A minibinder for the DUF3846 domain-containing protein of Cnuibacter physcomitrellae

The starting design is a 64-residue minibinder that lays a long loop and its second helix against the DUF3846 domain-containing protein of Cnuibacter physcomitrellae. All structures and binding outcomes here are computed predictions, not laboratory measurements.

Target sequence: MTSYLGVKIDAEGSIHIVEFAAEDVHDRLAALYRLIGCDVVETVDVHHGVTVWVDEEGLYRQDPNPMLTAVVRQSVPQQTPIHGAGVFLASTEDGDIASLSQDQALAVVQWWLHSSPTADLAAASFV

Starting design: SRAEYRARFRAFLRELAQSVDDDDEELEPTFALRPGLAGYEDLAEYVRVAYARAERRERRRARR

Predicted complex (target, then binder):
């Protein structure tokens, strides 16, 4: 049983530190499905070895998330609009899920703090 | 008000620091951290408390 620490930006744009336990890949995916509210996920790589997990079908099944979109666009300026909640985790060299280090979690928090002014611009991109 | 917001946030952190239940990964936060009402110092403290809590929970789990 391994415990994982990450950062979630929920569908309302609020930020949470999240922790979940998992024994294998199936348990990790199940935790992400519950945290995001979906049954299939995709990733977007961002700065500092951080990866955000989102609903792969969010465009069709989830509400727009201007705050999450603005956060990701600090790293990926041309990022297409993101829908639904996102869970930020680290990736290993092999592409496996790892906990955010405390420094990585602080980086996500800083991105979130700096994105408030640009969230209205991100909201416009959903038209 | 900002003062009421900060009081609620500190109460949330106190509850978080005291919670060590292995099953509470799925608990909904009782406090929404919204842009414009939280500063860096508040959020850095949140990260510190959450990471310290995770260490305590890991040690407790290891003793079971």

In the binder's loop, E26 forms a salt bridge with target R34, L33 makes a backbone hydrogen bond with target I15, and P35 rests against target M67 and W112. On the helix, Y40, L43 and V47 cover the target's helical surface between Q102 and L113, while Y46 and A50 meet target I17 on a strand. Further along, binder Y51 sits among target L5, L100, S101, Q102 and A105, and binder R53 and R57 pair with target E19. Each design is built on the best so far, called the template.

With Y40→E/A50→V, predicted affinity stays near that of the template. Binder E40 keeps the tyrosine's contact with target L113 but not Q110, and V50 meets target I17 as alanine does. Binder R53 also loses its salt bridge, at no evident net cost. Neutral replacements like these are not carried forward.

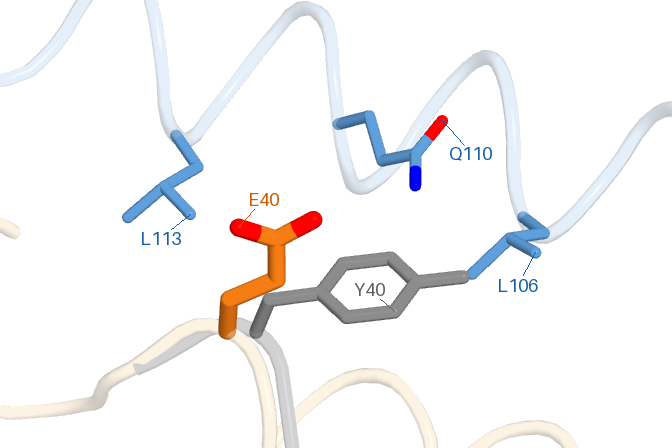
Y40→E beside target L106, Q110 and L113, with the old side chain gray, the new one orange and target residues blue. Throughout, dashed lines are the polar contacts of just the one model drawn; the description keeps to bonds found in a majority of the models.

The predicted outcome of P35→H/A38→V is no real change in binding. Histidine keeps proline's contacts and adds hydrogen bonds to the target backbone at W112, L113 and S115. Valine reaches target W112, where alanine only grazes L113. Polar groups must shed water to bond with each other, which may offset the gain.

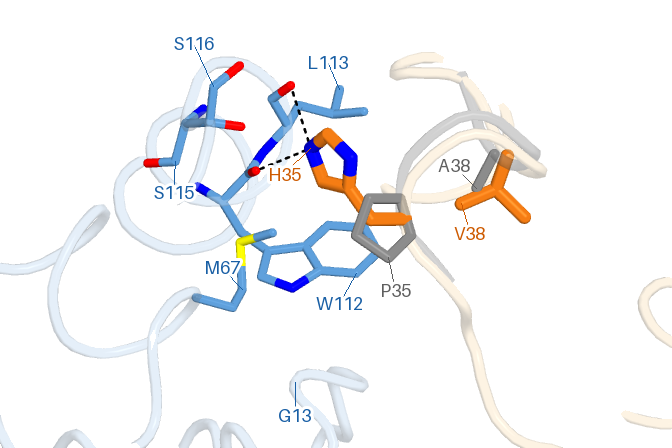
P35→H/A38→V near target M67, W112, L113 and S115.

On making E25→S/Y51→F, modelled binding stays put. Neither residue at binder position 25 holds a steady contact. Phenylalanine fills the same site as tyrosine but lacks the hydroxyl that bonds to the backbone of target L100 and S101, suggesting that the ring suffices here.

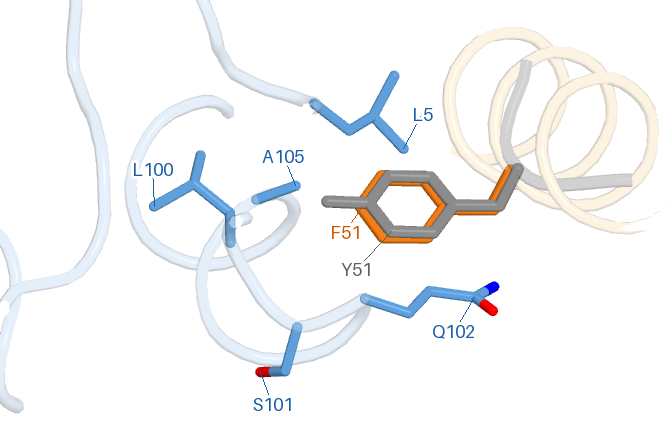
Y51→F among target L5, L100, S101, Q102 and A105.

R34→M/Y46→S in the binder greatly weakens predicted binding, and the design cannot be placed reliably on the target. In the template, binder R34 only brushes target S14 and W112, whereas Y46 lies against target H16 and I17 and bonds to the I17 backbone. Losing the tyrosine is the likelier cause, although the replacements are not separated.

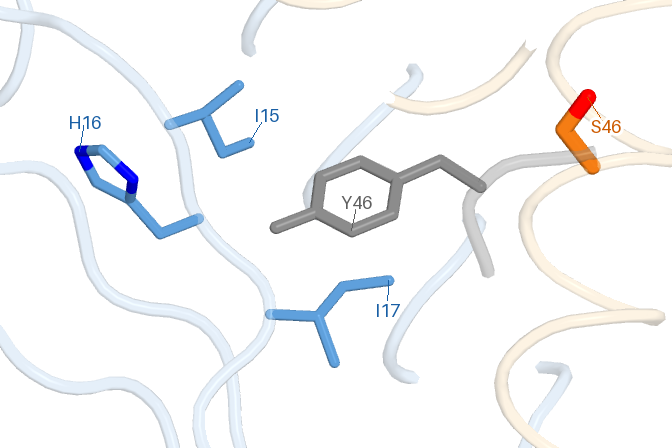
Y46→S beside target I15, H16 and I17.

Think of R34→P/L43→G as neutral for predicted binding. Proline stays as peripheral as arginine, while glycine gives up most of leucine's contact with target V109, W112 and L113. New loop contacts, from binder E25 to target A21 and binder A32 to target S14 and H16, may compensate.

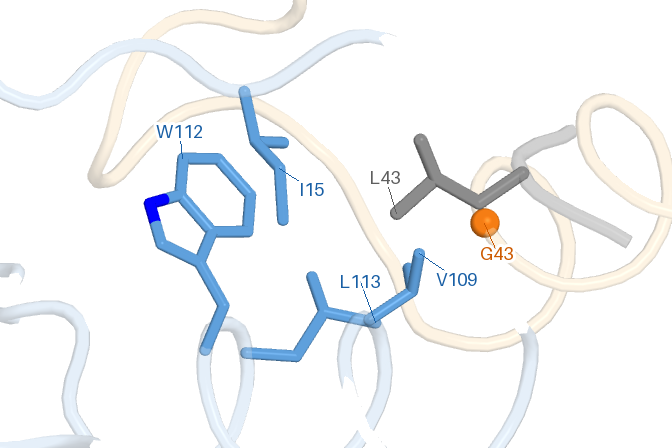
L43→G facing target I15, V109, W112 and L113.

With E25→S/Y40→E, the template's computed affinity is retained. Binder position 25 again has no lasting partner. Glutamate touches target L113 and this time hydrogen-bonds to Q110, both neighbours of the original tyrosine, so position 40 appears not to need a ring.

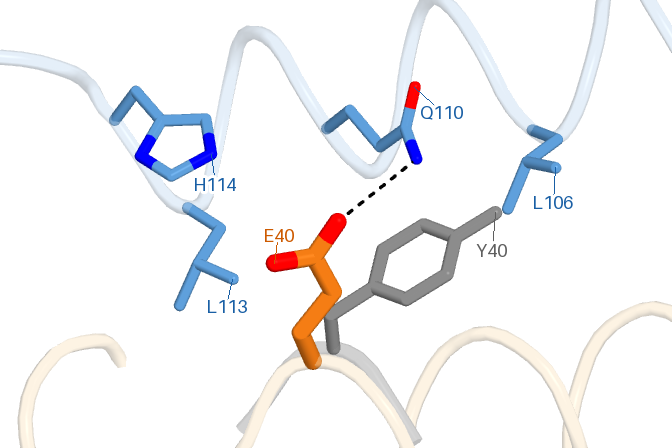
Y40→E near target L106, Q110, L113 and H114.

The outcome of E26→V is essentially unchanged predicted binding. The binder trades its salt bridge to target R34 for nonpolar contact with target F20, A31 and L35, and binder E28 finds a salt bridge to target K8. The two arrangements seem to be of similar worth.

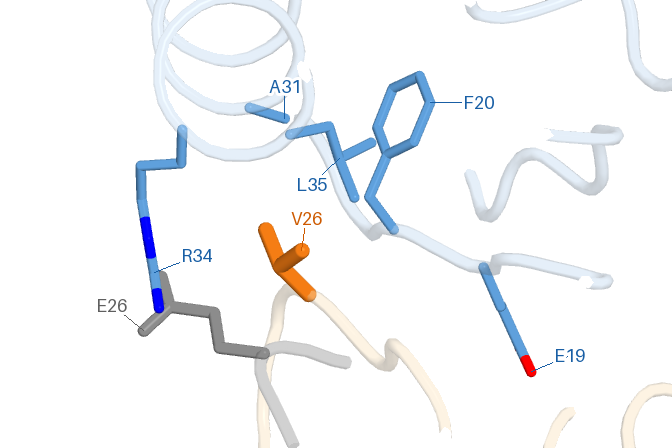
E26→V near target F20, A31, R34 and L35.

For E26→D, expected binding holds level. Aspartate is shorter by a methylene group but carries the same charge, and it preserves the salt bridge to target R34.

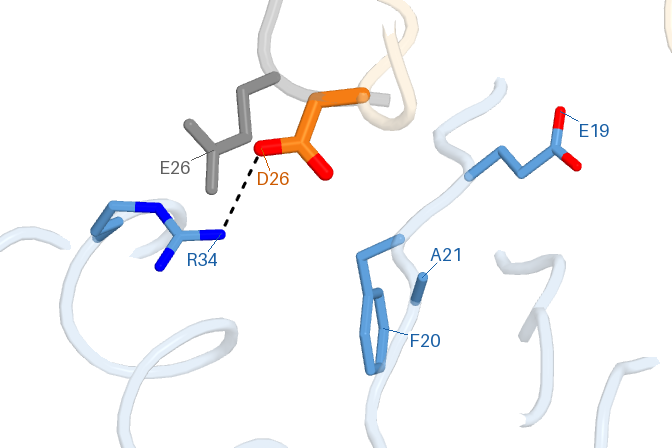
E26→D near target F20, A21 and R34, with the old binder overlaid on the new pose.

E25→D in the binder leaves predicted binding as it is. Where glutamate has no steady partner, aspartate settles against target A21 and makes a hydrogen bond between the two backbones. The contacts do not explain why this brings no benefit.

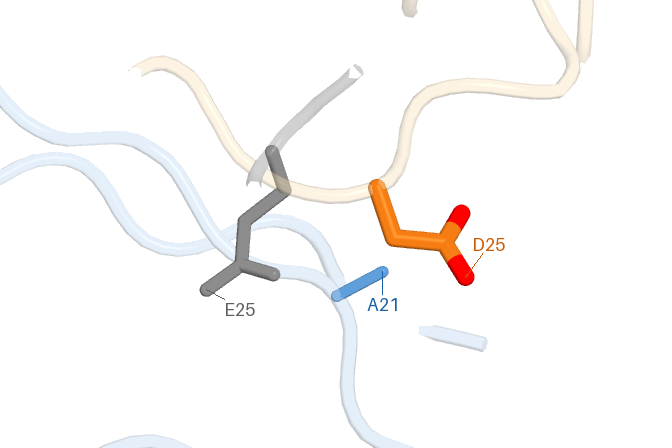
E25→D beside target A21, with the old binder overlaid on the new pose.

L33→Y can be regarded as neutral for modelled binding. Tyrosine keeps leucine's contact with target I15 and extends to W112, but the backbone bond to I15 gives way to one with target S14. The added surface may simply balance the altered pairing.

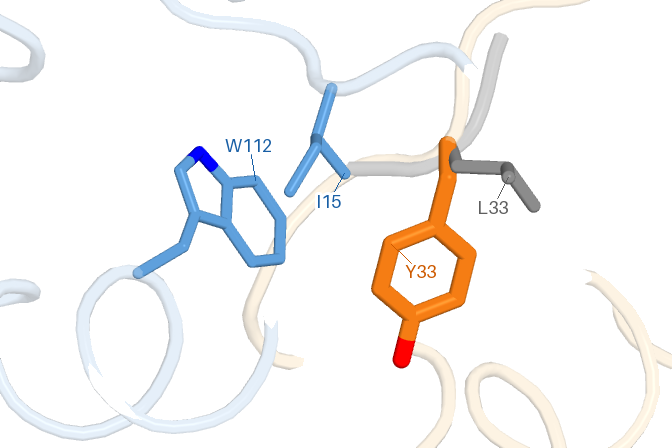
L33→Y beside target I15 and W112.

With L33→F, predicted affinity matches the template's. Phenylalanine also touches target I15 and W112 and moves the backbone bond from I15 to S14. With or without a hydroxyl, a ring here seems to offer nothing over leucine.

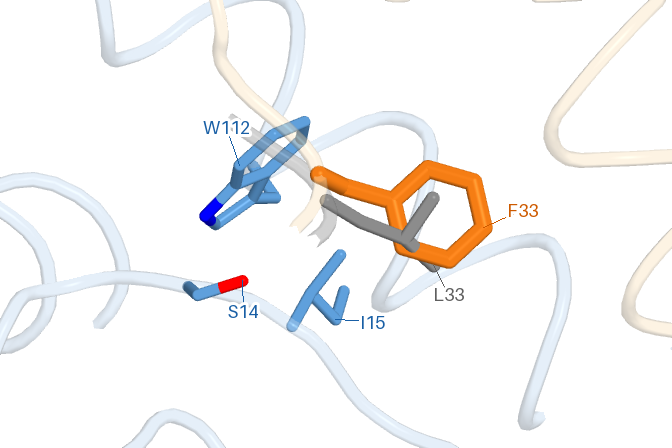
L33→F beside target S14, I15 and W112.

The computed outcome of R57→K is no appreciable shift in binding. Lysine maintains arginine's salt bridge to target E19, so either positive side chain appears to serve.

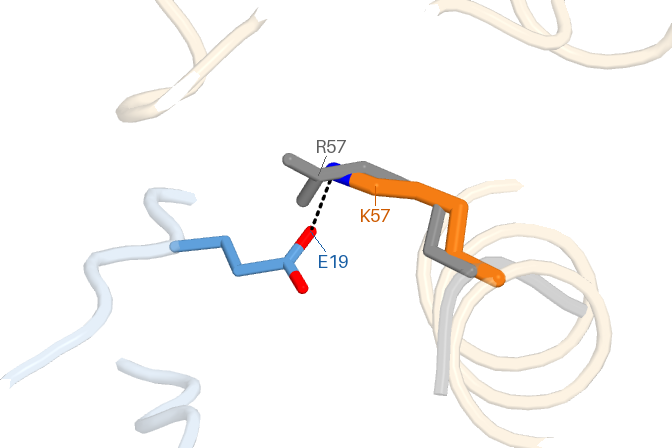
R57→K opposite target E19.

With E28→L, predicted binding goes up. Glutamate has no stable contact in the template, whereas leucine lies against target I17 and E19 and makes a backbone hydrogen bond to E19. Binder L27 now meets target F20, although binder P29 and Y46 lose touch with target H16. Exchanging a negative charge for a nonpolar group plausibly lets the loop approach the acidic E19 and cover the strand beside it. This design becomes the template.

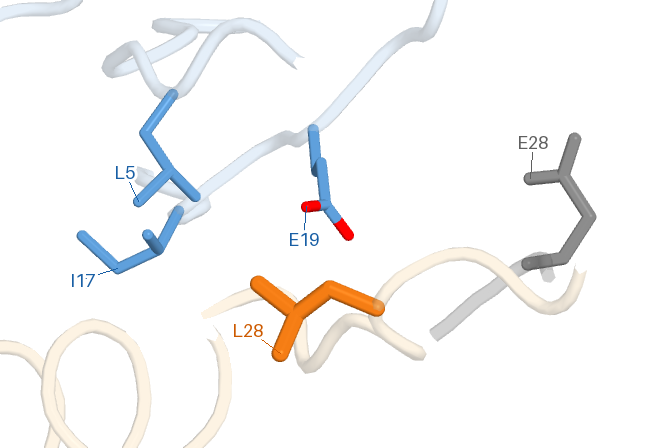
E28→L near target L5, I17 and E19, with the old binder overlaid on the new pose.

L28→K/P35→F in the binder sharply weakens modelled binding, leaving no dependable bound structure. Lysine puts a charge where leucine covers target I17 and E19, and phenylalanine replaces a compact, rigid proline lying against target G13, M67 and W112. Either could unseat the loop. The earlier tolerance of histidine at binder position 35 suggests that proline itself is not essential.

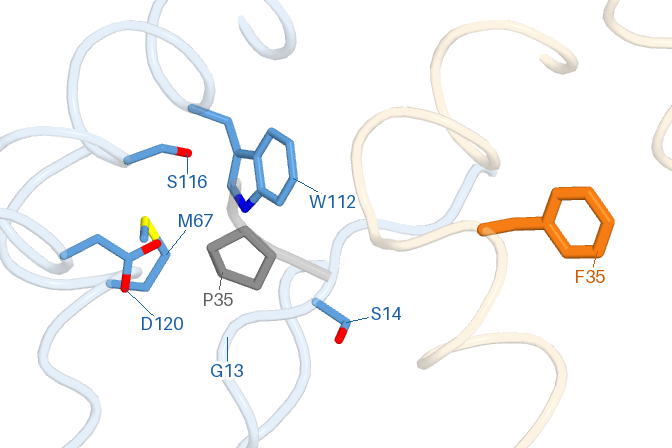
P35→F near target G13, S14, M67 and W112, with the variant overlaid on the earlier design's pose.

Think of F31→L/A32→V as a downgrade to predicted binding. Binder position 31 loses its light touch on target I15 and H16, and V32 only skims target S14, where alanine sits against H16. Binder L27 also parts from target E19 and F20, and binder L28 from target I17. The helix regains some contacts, but the pair seems to disturb the seating of the loop.

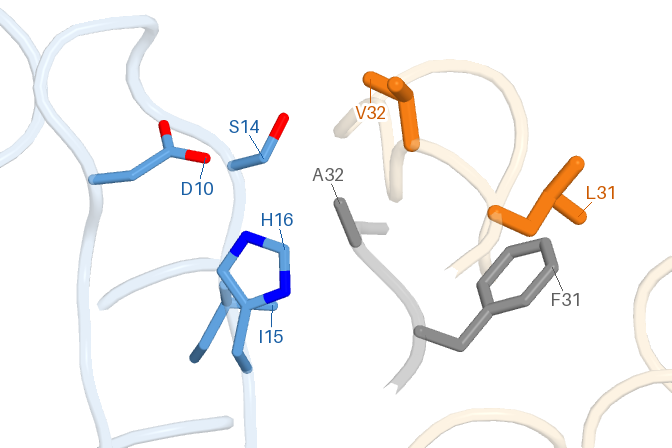
F31→L/A32→V near target D10, S14, I15 and H16.

With L28→I, computed affinity improves over the template. Isoleucine stays against target E19 but lacks leucine's I17 contact and backbone bond, so its own contacts do not explain the gain. Elsewhere, binder T30 meets target H16, binder A38 meets target W112, and binder R53 pairs with target E19, while binder L27 and L33 lose some packing. The β-branched side chain may favor an extended loop that fits better overall. I28 is carried forward.

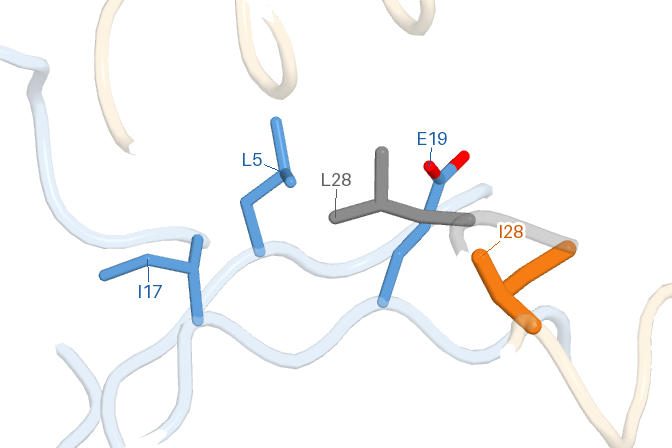
L28→I near target L5, I17 and E19.

The predicted outcome of A44→E is no real change in binding. Glutamate leans on target L106, which alanine scarcely reaches, but a charged side chain probably gains little from a nonpolar neighbour.

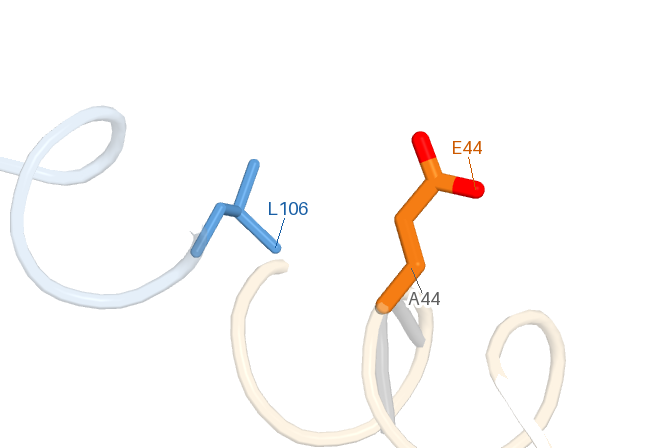
A44→E beside target L106.

On making E26→L/L33→G, expected binding rises. In the template, binder E26 only grazes target R34; leucine instead touches target M1 and pairs its backbone with that of target A21. Glycine keeps the backbone bond to target I15, which needs no side chain, though binder A32 leaves target H16. Better anchoring at position 26 and greater freedom at 33 are both plausible, and neither is isolated. Both replacements enter the template.

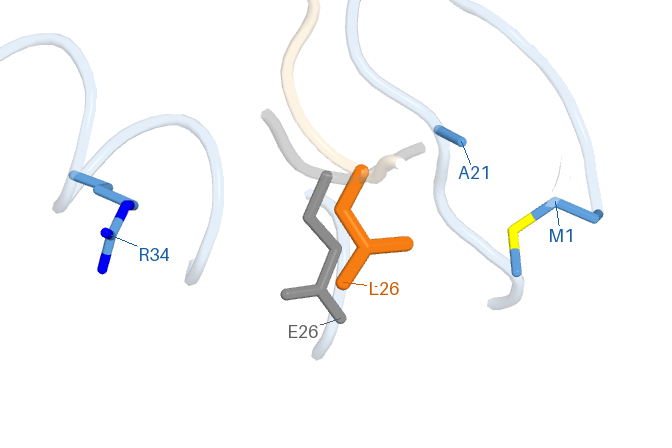
E26→L near target M1, A21 and R34.

L26→I/A50→W in the binder weakens predicted binding. Tryptophan extends alanine's contact with target I17 to L5 and E19, and hydrogen-bonds to E19. Isoleucine, however, loses leucine's hold on target M1 and its bond to A21, while binder L27 leaves target F20 and R34, and binder T30 leaves target V18. Either branching at 26 or bulk at 50 may displace the loop.

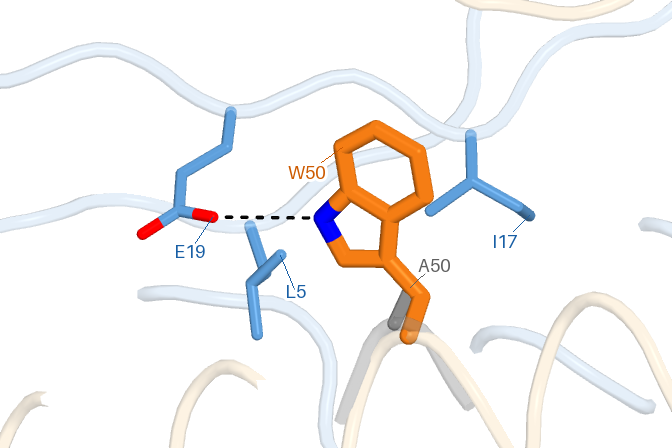
A50→W near target L5, I17 and E19.

The best design carries E26→L/E28→I/L33→G. It is predicted to bind far better than the starting design, and its interface is modelled with confidence.

Final design: SRAEYRARFRAFLRELAQSVDDDDELLIPTFAGRPGLAGYEDLAEYVRVAYARAERRERRRARR

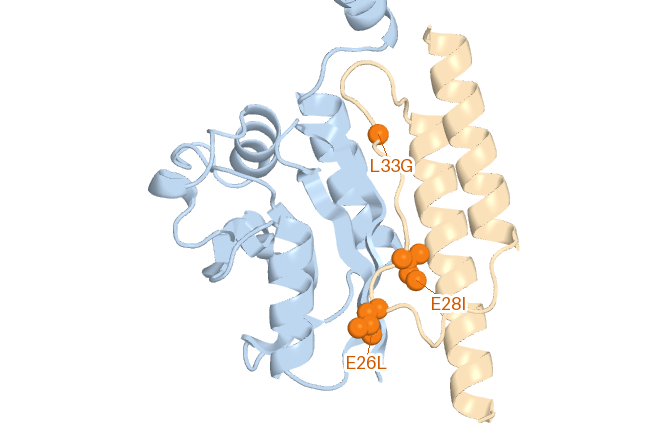
The whole final complex, with the target pale blue, the binder pale orange and side chains that differ from the start as orange spheres.

The predictions favor a loop that follows the target's strand closely, with backbone hydrogen bonds from binder L26, I28 and G33 to target A21, E19 and I15, respectively. The clearest preference is for a nonpolar side chain at binder position 28, where isoleucine surpasses leucine and leucine surpasses glutamate. Leucine at 26 and glycine at 33 are favored as a pair. Binder L27 adds contact with target F20, R34 and L35, binder T30 hydrogen-bonds to target H16, and binder P35 and A38 lie against target W112.

On the binder's helix, the predictions support keeping Y46 and a small residue at 50 against target I17, an aromatic ring at 51 beside target L5 and A105, and a positive charge at 57 opposite target E19. Binder positions 40, 43 and 44 appear more forgiving. The combinations to avoid are R34→M/Y46→S and L28→K/P35→F above all, followed by F31→L/A32→V and L26→I/A50→W. Extra contacts at a single position often bring no predicted benefit, so a replacement is best judged by how the whole loop sits afterwards.